# Tuning a minibinder against a putative archaeal protease domain

Target, a putative ATP-dependent zinc protease domain-containing protein from Archaea: MESNKITIGLIETIKIKDKEIKAKIDTGSDGSSIDINLAAELKLGPILDTKKYRSSHGNTTRPLVEAEIIFKNKNFKVNFNIIDRTNLKYQILIGKNILKKGFLIDPSRE

Starting binder, 68 residues: MSESREELLRRLREAIGEDSAAFQRAVRRMEEIPGFEEMASEMKSPGSLRIFMALLRPTDEEEEEERQ

Predicted structure:
Amino acid sequence: MESNKITIGLIETIKIKDKEIKAKIDTGSDGSSIDINLAAELKLGPILDTKKYRSSHGNTTRPLVEAEIIFKNKNFKVNFNIIDRTNLKYQILIGKNILKKGFLIDPSRE
Amino acid sequence: MSESREELLRRLREAIGEDSAAFQRAVRRMEEIPGFEEMASEMKSPGSLRIFMALLRPTDEEEEEERQ
Repeated sequence: MESNKITIGLIETIKIKDKEIKAKIDTGSDGSSIDINLAAELKLGPILDTKKYRSSHGNTTRPLVEAEIIFKNKNFKVNFNIIDRTNLKYQILIGKNILKKGFLIDPSRE
Repeated sequence: MSESREELLRRLREAIGEDSAAFQRAVRRMEEIPGFEEMASEMKSPGSLRIFMALLRPTDEEEEEERQ
């Protein structure tokens, strides 16, 4: 029986806390992330865990929150790490923790 | 140089108020969640700390208890 997977592009709309927000699809990340100001605006939380991230400029320890999203008419409970993305084009990245759940990525889609 | 726990607690009190339920939740999280104290210490500016404190929402159990 063939696998039934949903094809998505590199930028997709999700619903979180009844708001529709564009998110970047990031196959290079194991998890998903959200901007700290947006997380506060959406009243996300509680913070129940943390995760350490390494970079060439040092280490950071980021909060993790769980949130429900609606994406392609499916509900997901998503762990987001919280980081400052104020100056970036997309405030939400969707990573492999969601993408592995039945999605194929077509880079020609925007 | 890392910040002492006492210095962090003072900054948290200044950001969210002494004796607040949110302050008590922060103290509890520092004891229960590995890495939480380190994460909170990395919130250096008053603005980032205030936003971080807004994310210290109660769990469903804590919220129910605090309504009483």

The site includes the target's helix residues I36, N37 and A39, its loop from K43 to I47, and its strand segments L48–T50 and T60–P63. It offers both hydrophobic side chains and backbone groups open to hydrogen bonding.

All structures and binding outcomes here are computed, not measured. Each trial mutates the parent sequence, meaning the best design so far. Residues belong to the binder unless marked as the target's.

## Trial 1: E38G+E42Q

Problem: Is there any binding penalty from E38G+E42Q?

Solution: Yes, a penalty is predicted, so the parent sequence stays. Both helix 3 glutamates hydrogen-bond to target T61 beforehand. The mutant cannot be placed reliably, so its contacts are unknown, though glycine may loosen the helix.

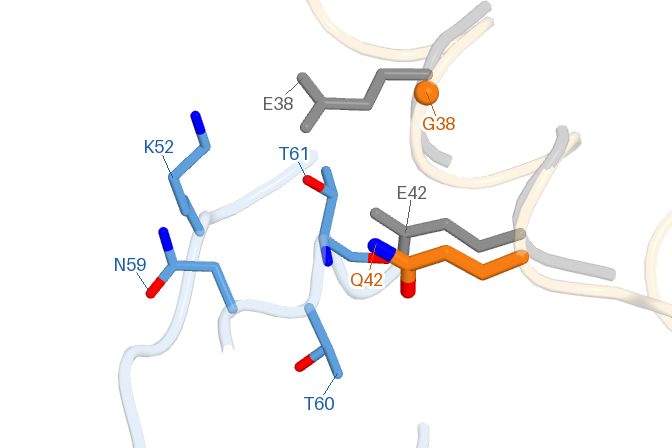
E38G+E42Q laid onto the parent's pose, with old side chains gray, new ones orange, and target K52, N59, T60 and T61 blue. These views use one predicted model apiece and draw its polar contacts as dashes; the text counts only contacts that most of the models share.

## Trial 2: F36L

Problem: Would the binder bind better or worse after F36L?

Solution: Worse, by prediction, and the mutation is dropped. F36 in helix 3 rests against target I47. Leucine may not reach as well, but the mutant's position is too uncertain to confirm this.

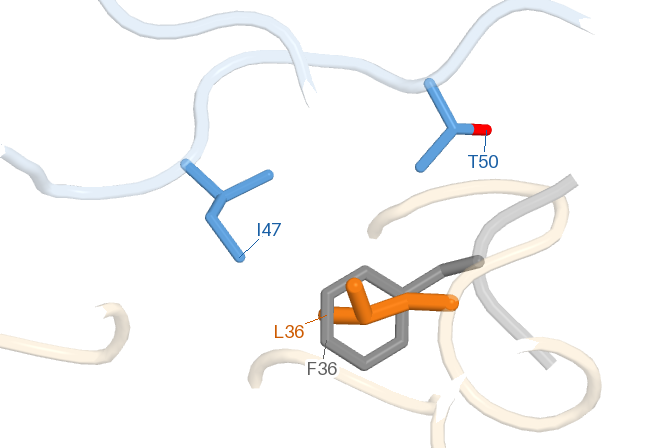
F36L with target I47 and T50.

## Trial 3: R29P+E42T

Problem: Should we worry that R29P+E42T might wreck binding?

Solution: Yes, binding is predicted to worsen greatly, and neither is kept. R29 in helix 2 and E42 in helix 3 hydrogen-bond to the target backbone at I47 and T61, respectively. No dependable complex emerges afterward. Proline disrupts helices and threonine suits them poorly, so either could contribute.

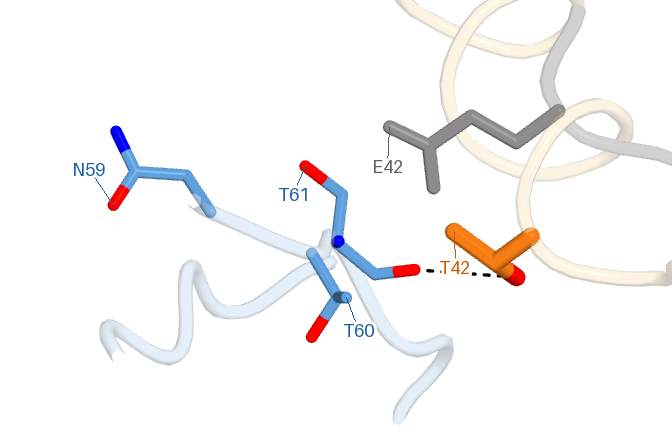
E42T with target N59, T60 and T61.

## Trial 4: E42Q+R57E

Problem: Does E42Q+R57E carry a binding penalty?

Solution: Yes, a large predicted one, so the parent sequence stands. E42 meets target T60 and T61, while loop residue R57 hydrogen-bonds to the backbone of target K43. The new contacts are unresolved. Charge reversal at 57 may hurt, but it is not tested alone.

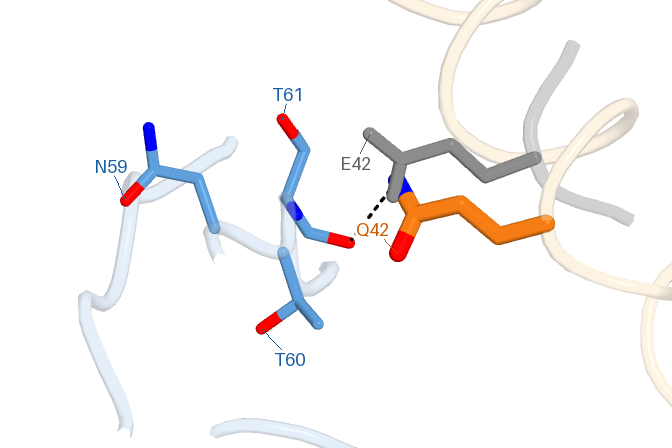
E42Q with target N59, T60 and T61.

## Trial 5: M39L+I51E

Problem: Is binding better or worse after M39L+I51E?

Solution: Worse in the model, and both are discarded. M39 in helix 3 lies against target T50 and T61–P63, and I51 in helix 4 against target I36 and N37. The mutant has no clear placement, though a charge beside hydrophobic target I36 is plausibly costly.

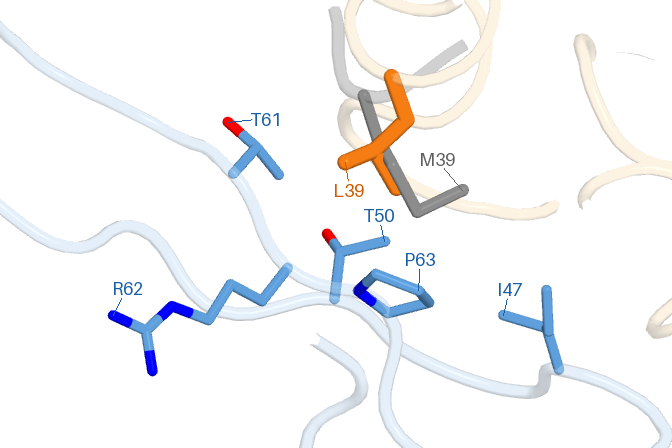
M39L with target I47, T50, T61, R62 and P63.

## Trial 6: F36W+E38Y

Problem: Is F36W+E38Y cause for concern?

Solution: Yes, predicted binding falls sharply, and the pair is rejected. These helix 3 positions touch target I47 and T61, respectively. Two larger aromatic side chains may crowd the interface, although there is no trustworthy structure to show it.

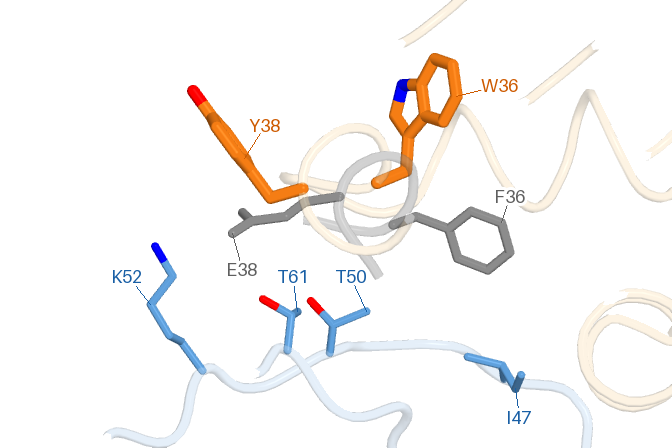
F36W+E38Y laid onto the parent's pose, with target I47, T50, K52 and T61.

## Trial 7: G47K+S48L+F52M+L55V

Problem: Any binding penalty from G47K+S48L+F52M+L55V?

Solution: None; the prediction is a bonus, and all four helix 4 mutations enter the parent sequence. Positions 47 and 48 previously lack steady contacts. Now K47 grazes target N37, and L48 leans on target I36. M52 keeps the phenylalanine's contact with target I47 and adds target I36 and P63. V55 trades target A39, I47 and I82 for target A40 and a hydrogen bond from its backbone to target K43.

Elsewhere, L56 reaches target I47, and E42 gains a hydrogen bond to target T61. Fuller hydrophobic cover of target I36 may explain the gain, but no single mutation can take the credit.

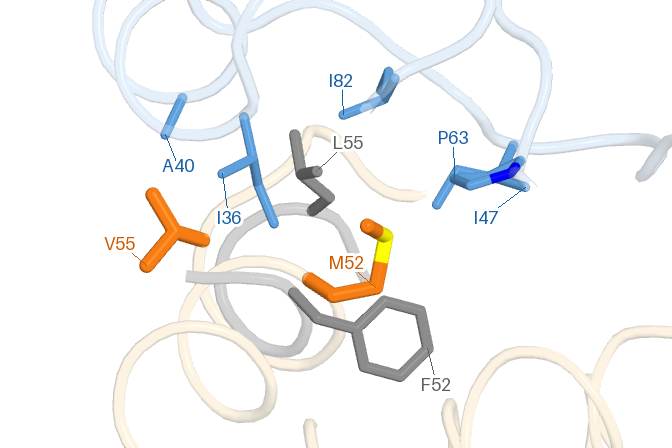
F52M+L55V with target I36, A40, I47, P63 and I82, the old binder laid onto the new pose.

## Trial 8: S20E+E32R+R57L+T59G

Problem: Would the binder bind better or worse after S20E+E32R+R57L+T59G?

Solution: Neither; predicted binding is similar, and the parent sequence stays. Positions 20 and 32 in helix 2 have no steady target contact before or after. In the loop, L57 exchanges hydrogen bonds with target L44 and G45 for packing and a backbone bond with target I47. G59 only skims target G45 and P46, where T59 rests on the latter.

L56 also gains a backbone bond to target I47, while E42 loses contacts with target T61. The gains and losses may cancel.

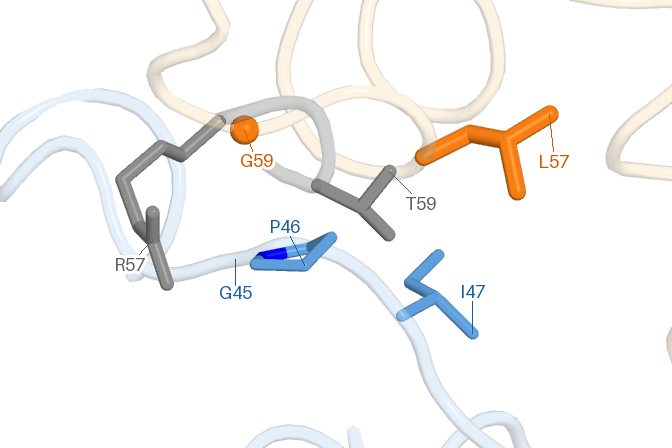
R57L+T59G with target G45, P46 and I47, the old binder laid onto the new pose.

## Trial 9: P58E

Problem: Does P58E cost any binding?

Solution: Yes, the model shows a penalty, so proline stays. Glutamate touches target P46 more fully than proline does, and I33 gains target I47. However, F36 leaves target I47 and R57 stops resting against target G45. Proline's rigidity may help organize this loop.

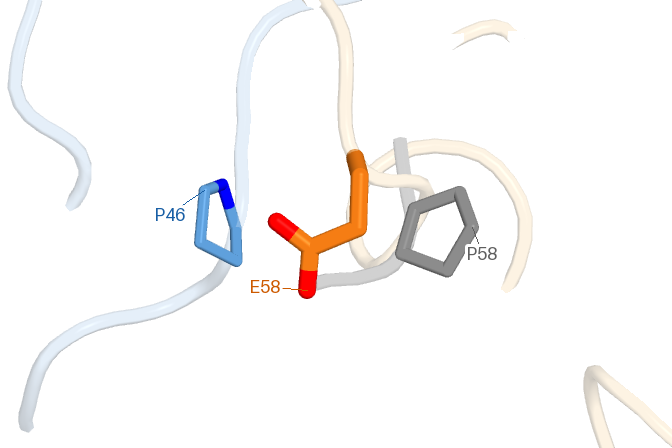
P58E with target P46.

## Trial 10: I33R+E38D

Problem: Does the binder fare better or worse with I33R+E38D?

Solution: Worse, as modelled, and neither is retained. Loop residue I33 lies against target L48 and D49, whereas arginine merely brushes target I47. D38 sits more snugly on target T61 than E38 does, but M52 loses target I47. Lost hydrophobic contact is a plausible cause.

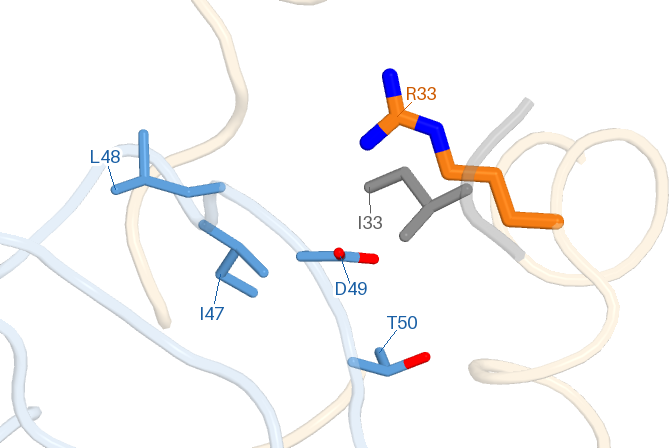
I33R with target I47, L48, D49 and T50.

## Trial 11: I33N+M52L+V55Q+R57F

Problem: Should we fear that I33N+M52L+V55Q+R57F harms binding?

Solution: Yes, binding is expected to weaken, and the set is dropped. N33 replaces packing against target L48 and D49 with a hydrogen bond to the latter. L52 keeps target I36 and P63 but loses target I47, and Q55 loses all steady contact. F57 gives up bonds to target L44 and G45 to lie against target I47.

Hydrogen bonds from P34 to target T50 and from E42 to target T61 also disappear. The losses are too widespread to blame on one mutation.

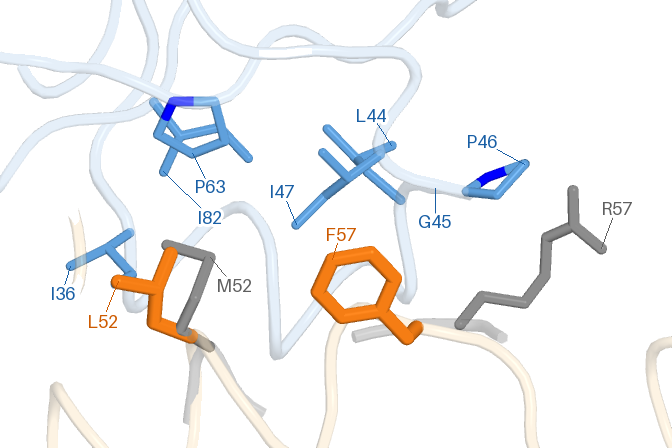
M52L+R57F with target I36, L44, G45, P46, I47, P63 and I82.

## Trial 12: I33L

Problem: Is there a binding penalty from I33L?

Solution: None is predicted, and no bonus either, so I33 stays. Leucine preserves the contacts with target L48 and D49, although F36 loses target I47. Together with the arginine and asparagine trials, this suggests that hydrophobic character matters more here than exact shape.

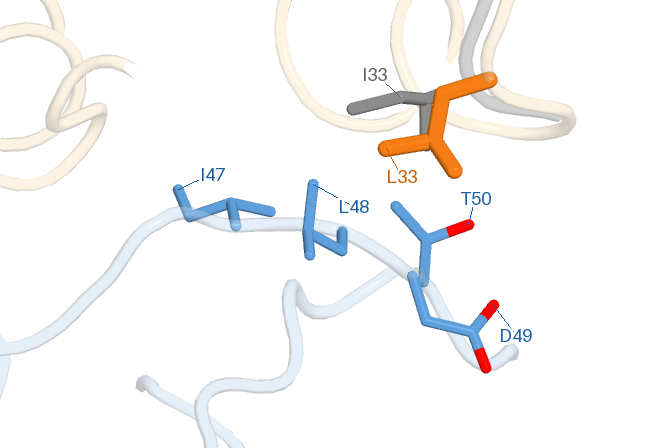
I33L with target I47, L48, D49 and T50.

## Trial 13: M39A

Problem: Would binding be better or worse after M39A?

Solution: Better, by prediction, and M39A joins the parent sequence. Alanine touches target T61, R62 and P63, just as methionine does. I51 gains target N37, while E42 loses contacts with target T61 and M52 loses target I36. The contacts alone do not explain the improvement; perhaps a small, helix-favoring residue seats helix 3 more easily against the strand.

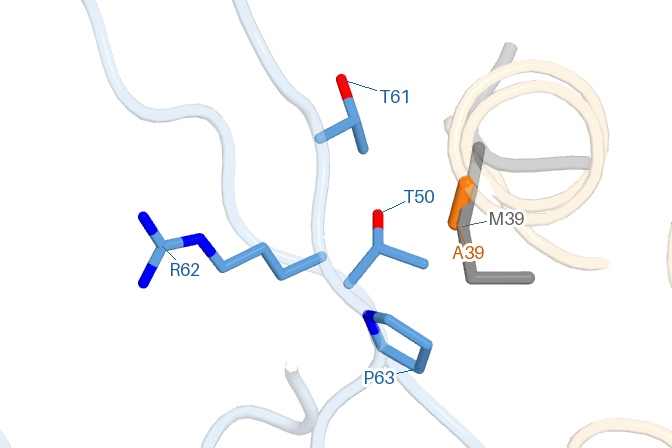
M39A with target T50, T61, R62 and P63.

## Trial 14: P58E

Problem: On the new parent sequence, is P58E a worry?

Solution: Yes, predicted binding worsens again, and proline remains. Here P58 has no steady target contact, while glutamate lightly touches target K43. This again points toward an effect on loop shape rather than direct contact.

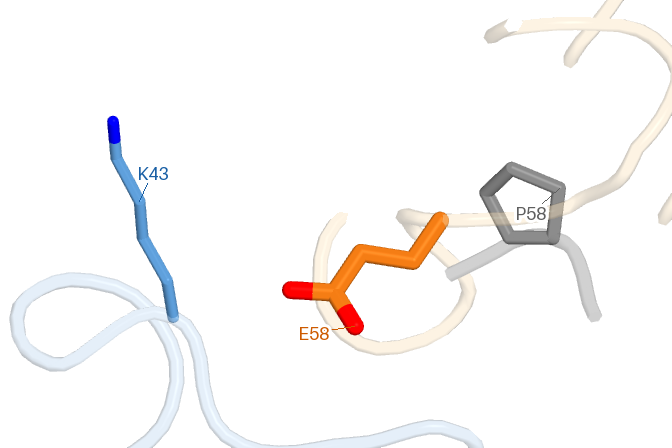
P58E with target K43.

## Trial 15: E42Y+I51T

Problem: Does E42Y+I51T bring a binding penalty?

Solution: Yes, a computed penalty, so neither is kept. Y42 retains target T60 and adds target T61 and a hydrogen bond to the backbone of target N59. T51 keeps target I36 and N37, and L56 swaps packing for a backbone bond at target I47. These contacts do not explain the decline, though threonine offers less hydrophobic surface.

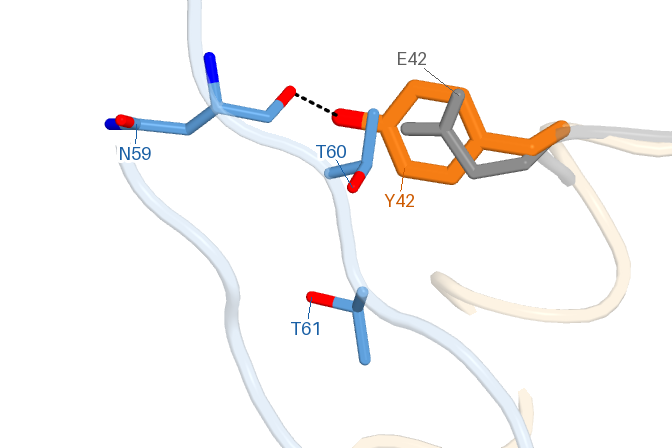
E42Y with target N59, T60 and T61.

## Trial 16: F36M+R57L

Problem: Is binding stronger or weaker after F36M+R57L?

Solution: Stronger in the model, and both enter the parent sequence. M36 keeps target I47 and also reaches target P63. L57 leaves target K43 and P46 for target I47. L56 gains target A39 and a backbone-to-backbone hydrogen bond with target I47, and M52 regains target I36, though some contacts elsewhere lapse.

Closer enclosure of target I47 may be responsible, but neither mutation is tested alone.

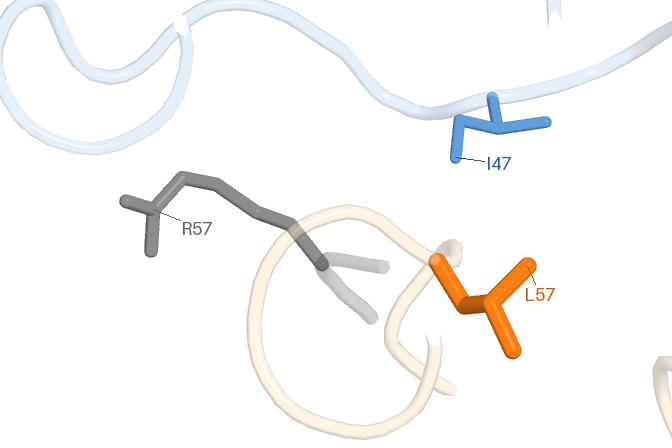
R57L with target I47, the old binder laid onto the new pose.

## Trial 17: M36L+M43I

Problem: Should we worry that M36L+M43I might spoil binding?

Solution: No, predicted binding seems about the same, and the parent sequence stays. L36 loses target I47 and P63 and only grazes target T50. Loop position 43 brushes target I36 either way. The contacts leave unclear why the loss at 36 is tolerated.

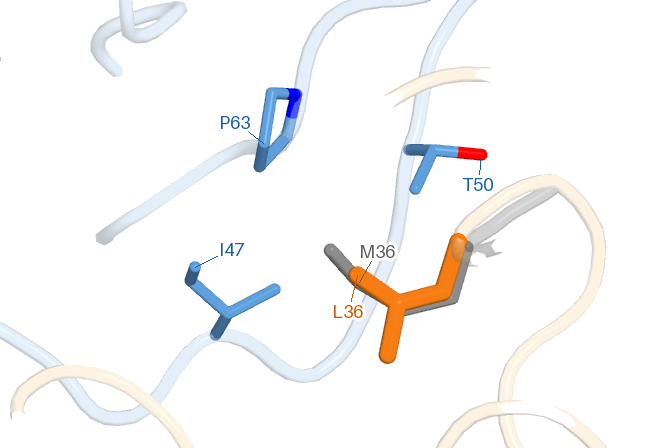
M36L with target I47, T50 and P63.

## Trial 18: M36L+I51A

Problem: Any penalty from M36L+I51A?

Solution: Yes, predicted binding weakens, and both are discarded. L36 shifts from target I47 and P63 to target T50. A51 still touches target I36, but L48 no longer does. L56 loses target A39 and its backbone bond to target I47, although V55 gains contacts nearby. Since M36L is tolerated alongside M43I, shrinking position 51 is the likelier cause.

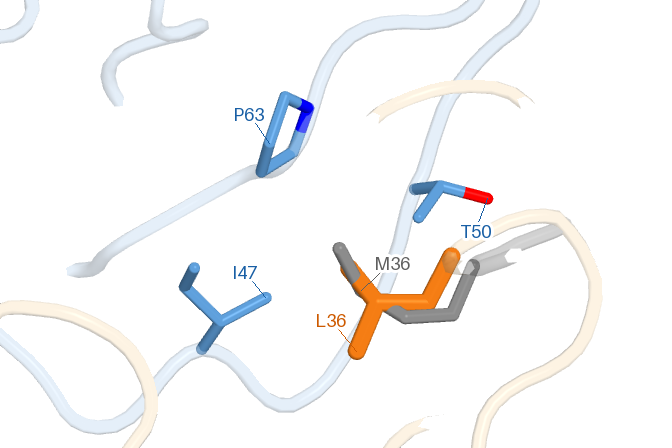
M36L with target I47, T50 and P63.

## What this target wants

The best design comes from trial 16 and carries F36M+M39A+G47K+S48L+F52M+L55V+R57L. It is predicted to bind far better than the start, with a confidently modelled interface.

Final sequence: MSESREELLRRLREAIGEDSAAFQRAVRRMEEIPGMEEAASEMKSPKLLRIMMAVLLPTDEEEEEERQ

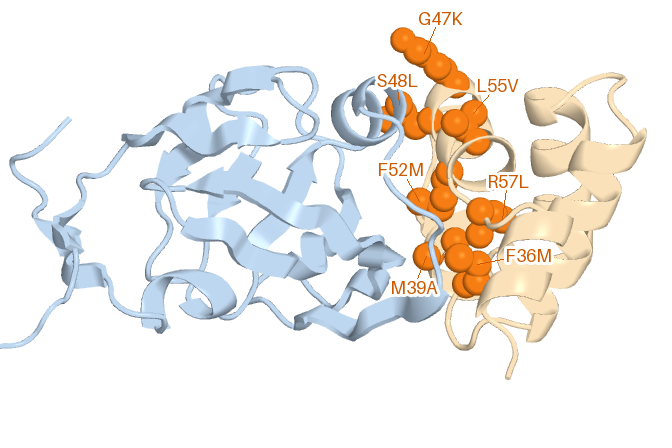
The final complex, with the target pale blue, the binder pale orange, and side chains that differ from the start as orange spheres.

The predictions favor hydrophobic cover of the target's I36, I47 and P63. Binder L48, I51 and M52 surround target I36, while M36, L56 and L57 surround target I47. Both flexible methionines also reach target P63, beside which small alanine is preferred to methionine at binder position 39. Isoleucine or leucine suits position 33, against target L48 and D49.

Hydrogen bonds frame this patch, joining the P34 backbone to target T50, the L56 backbone to that of target I47, and E42 to the backbone of target T61.

The predictions also favor keeping P58 over glutamate, and keeping E38, E42 and I51, although these three are only replaced in combinations. They disfavor combinations that put polar or charged residues at 33 or 51, glutamate at 57, proline in helix 2, or larger aromatics at 36 and 38.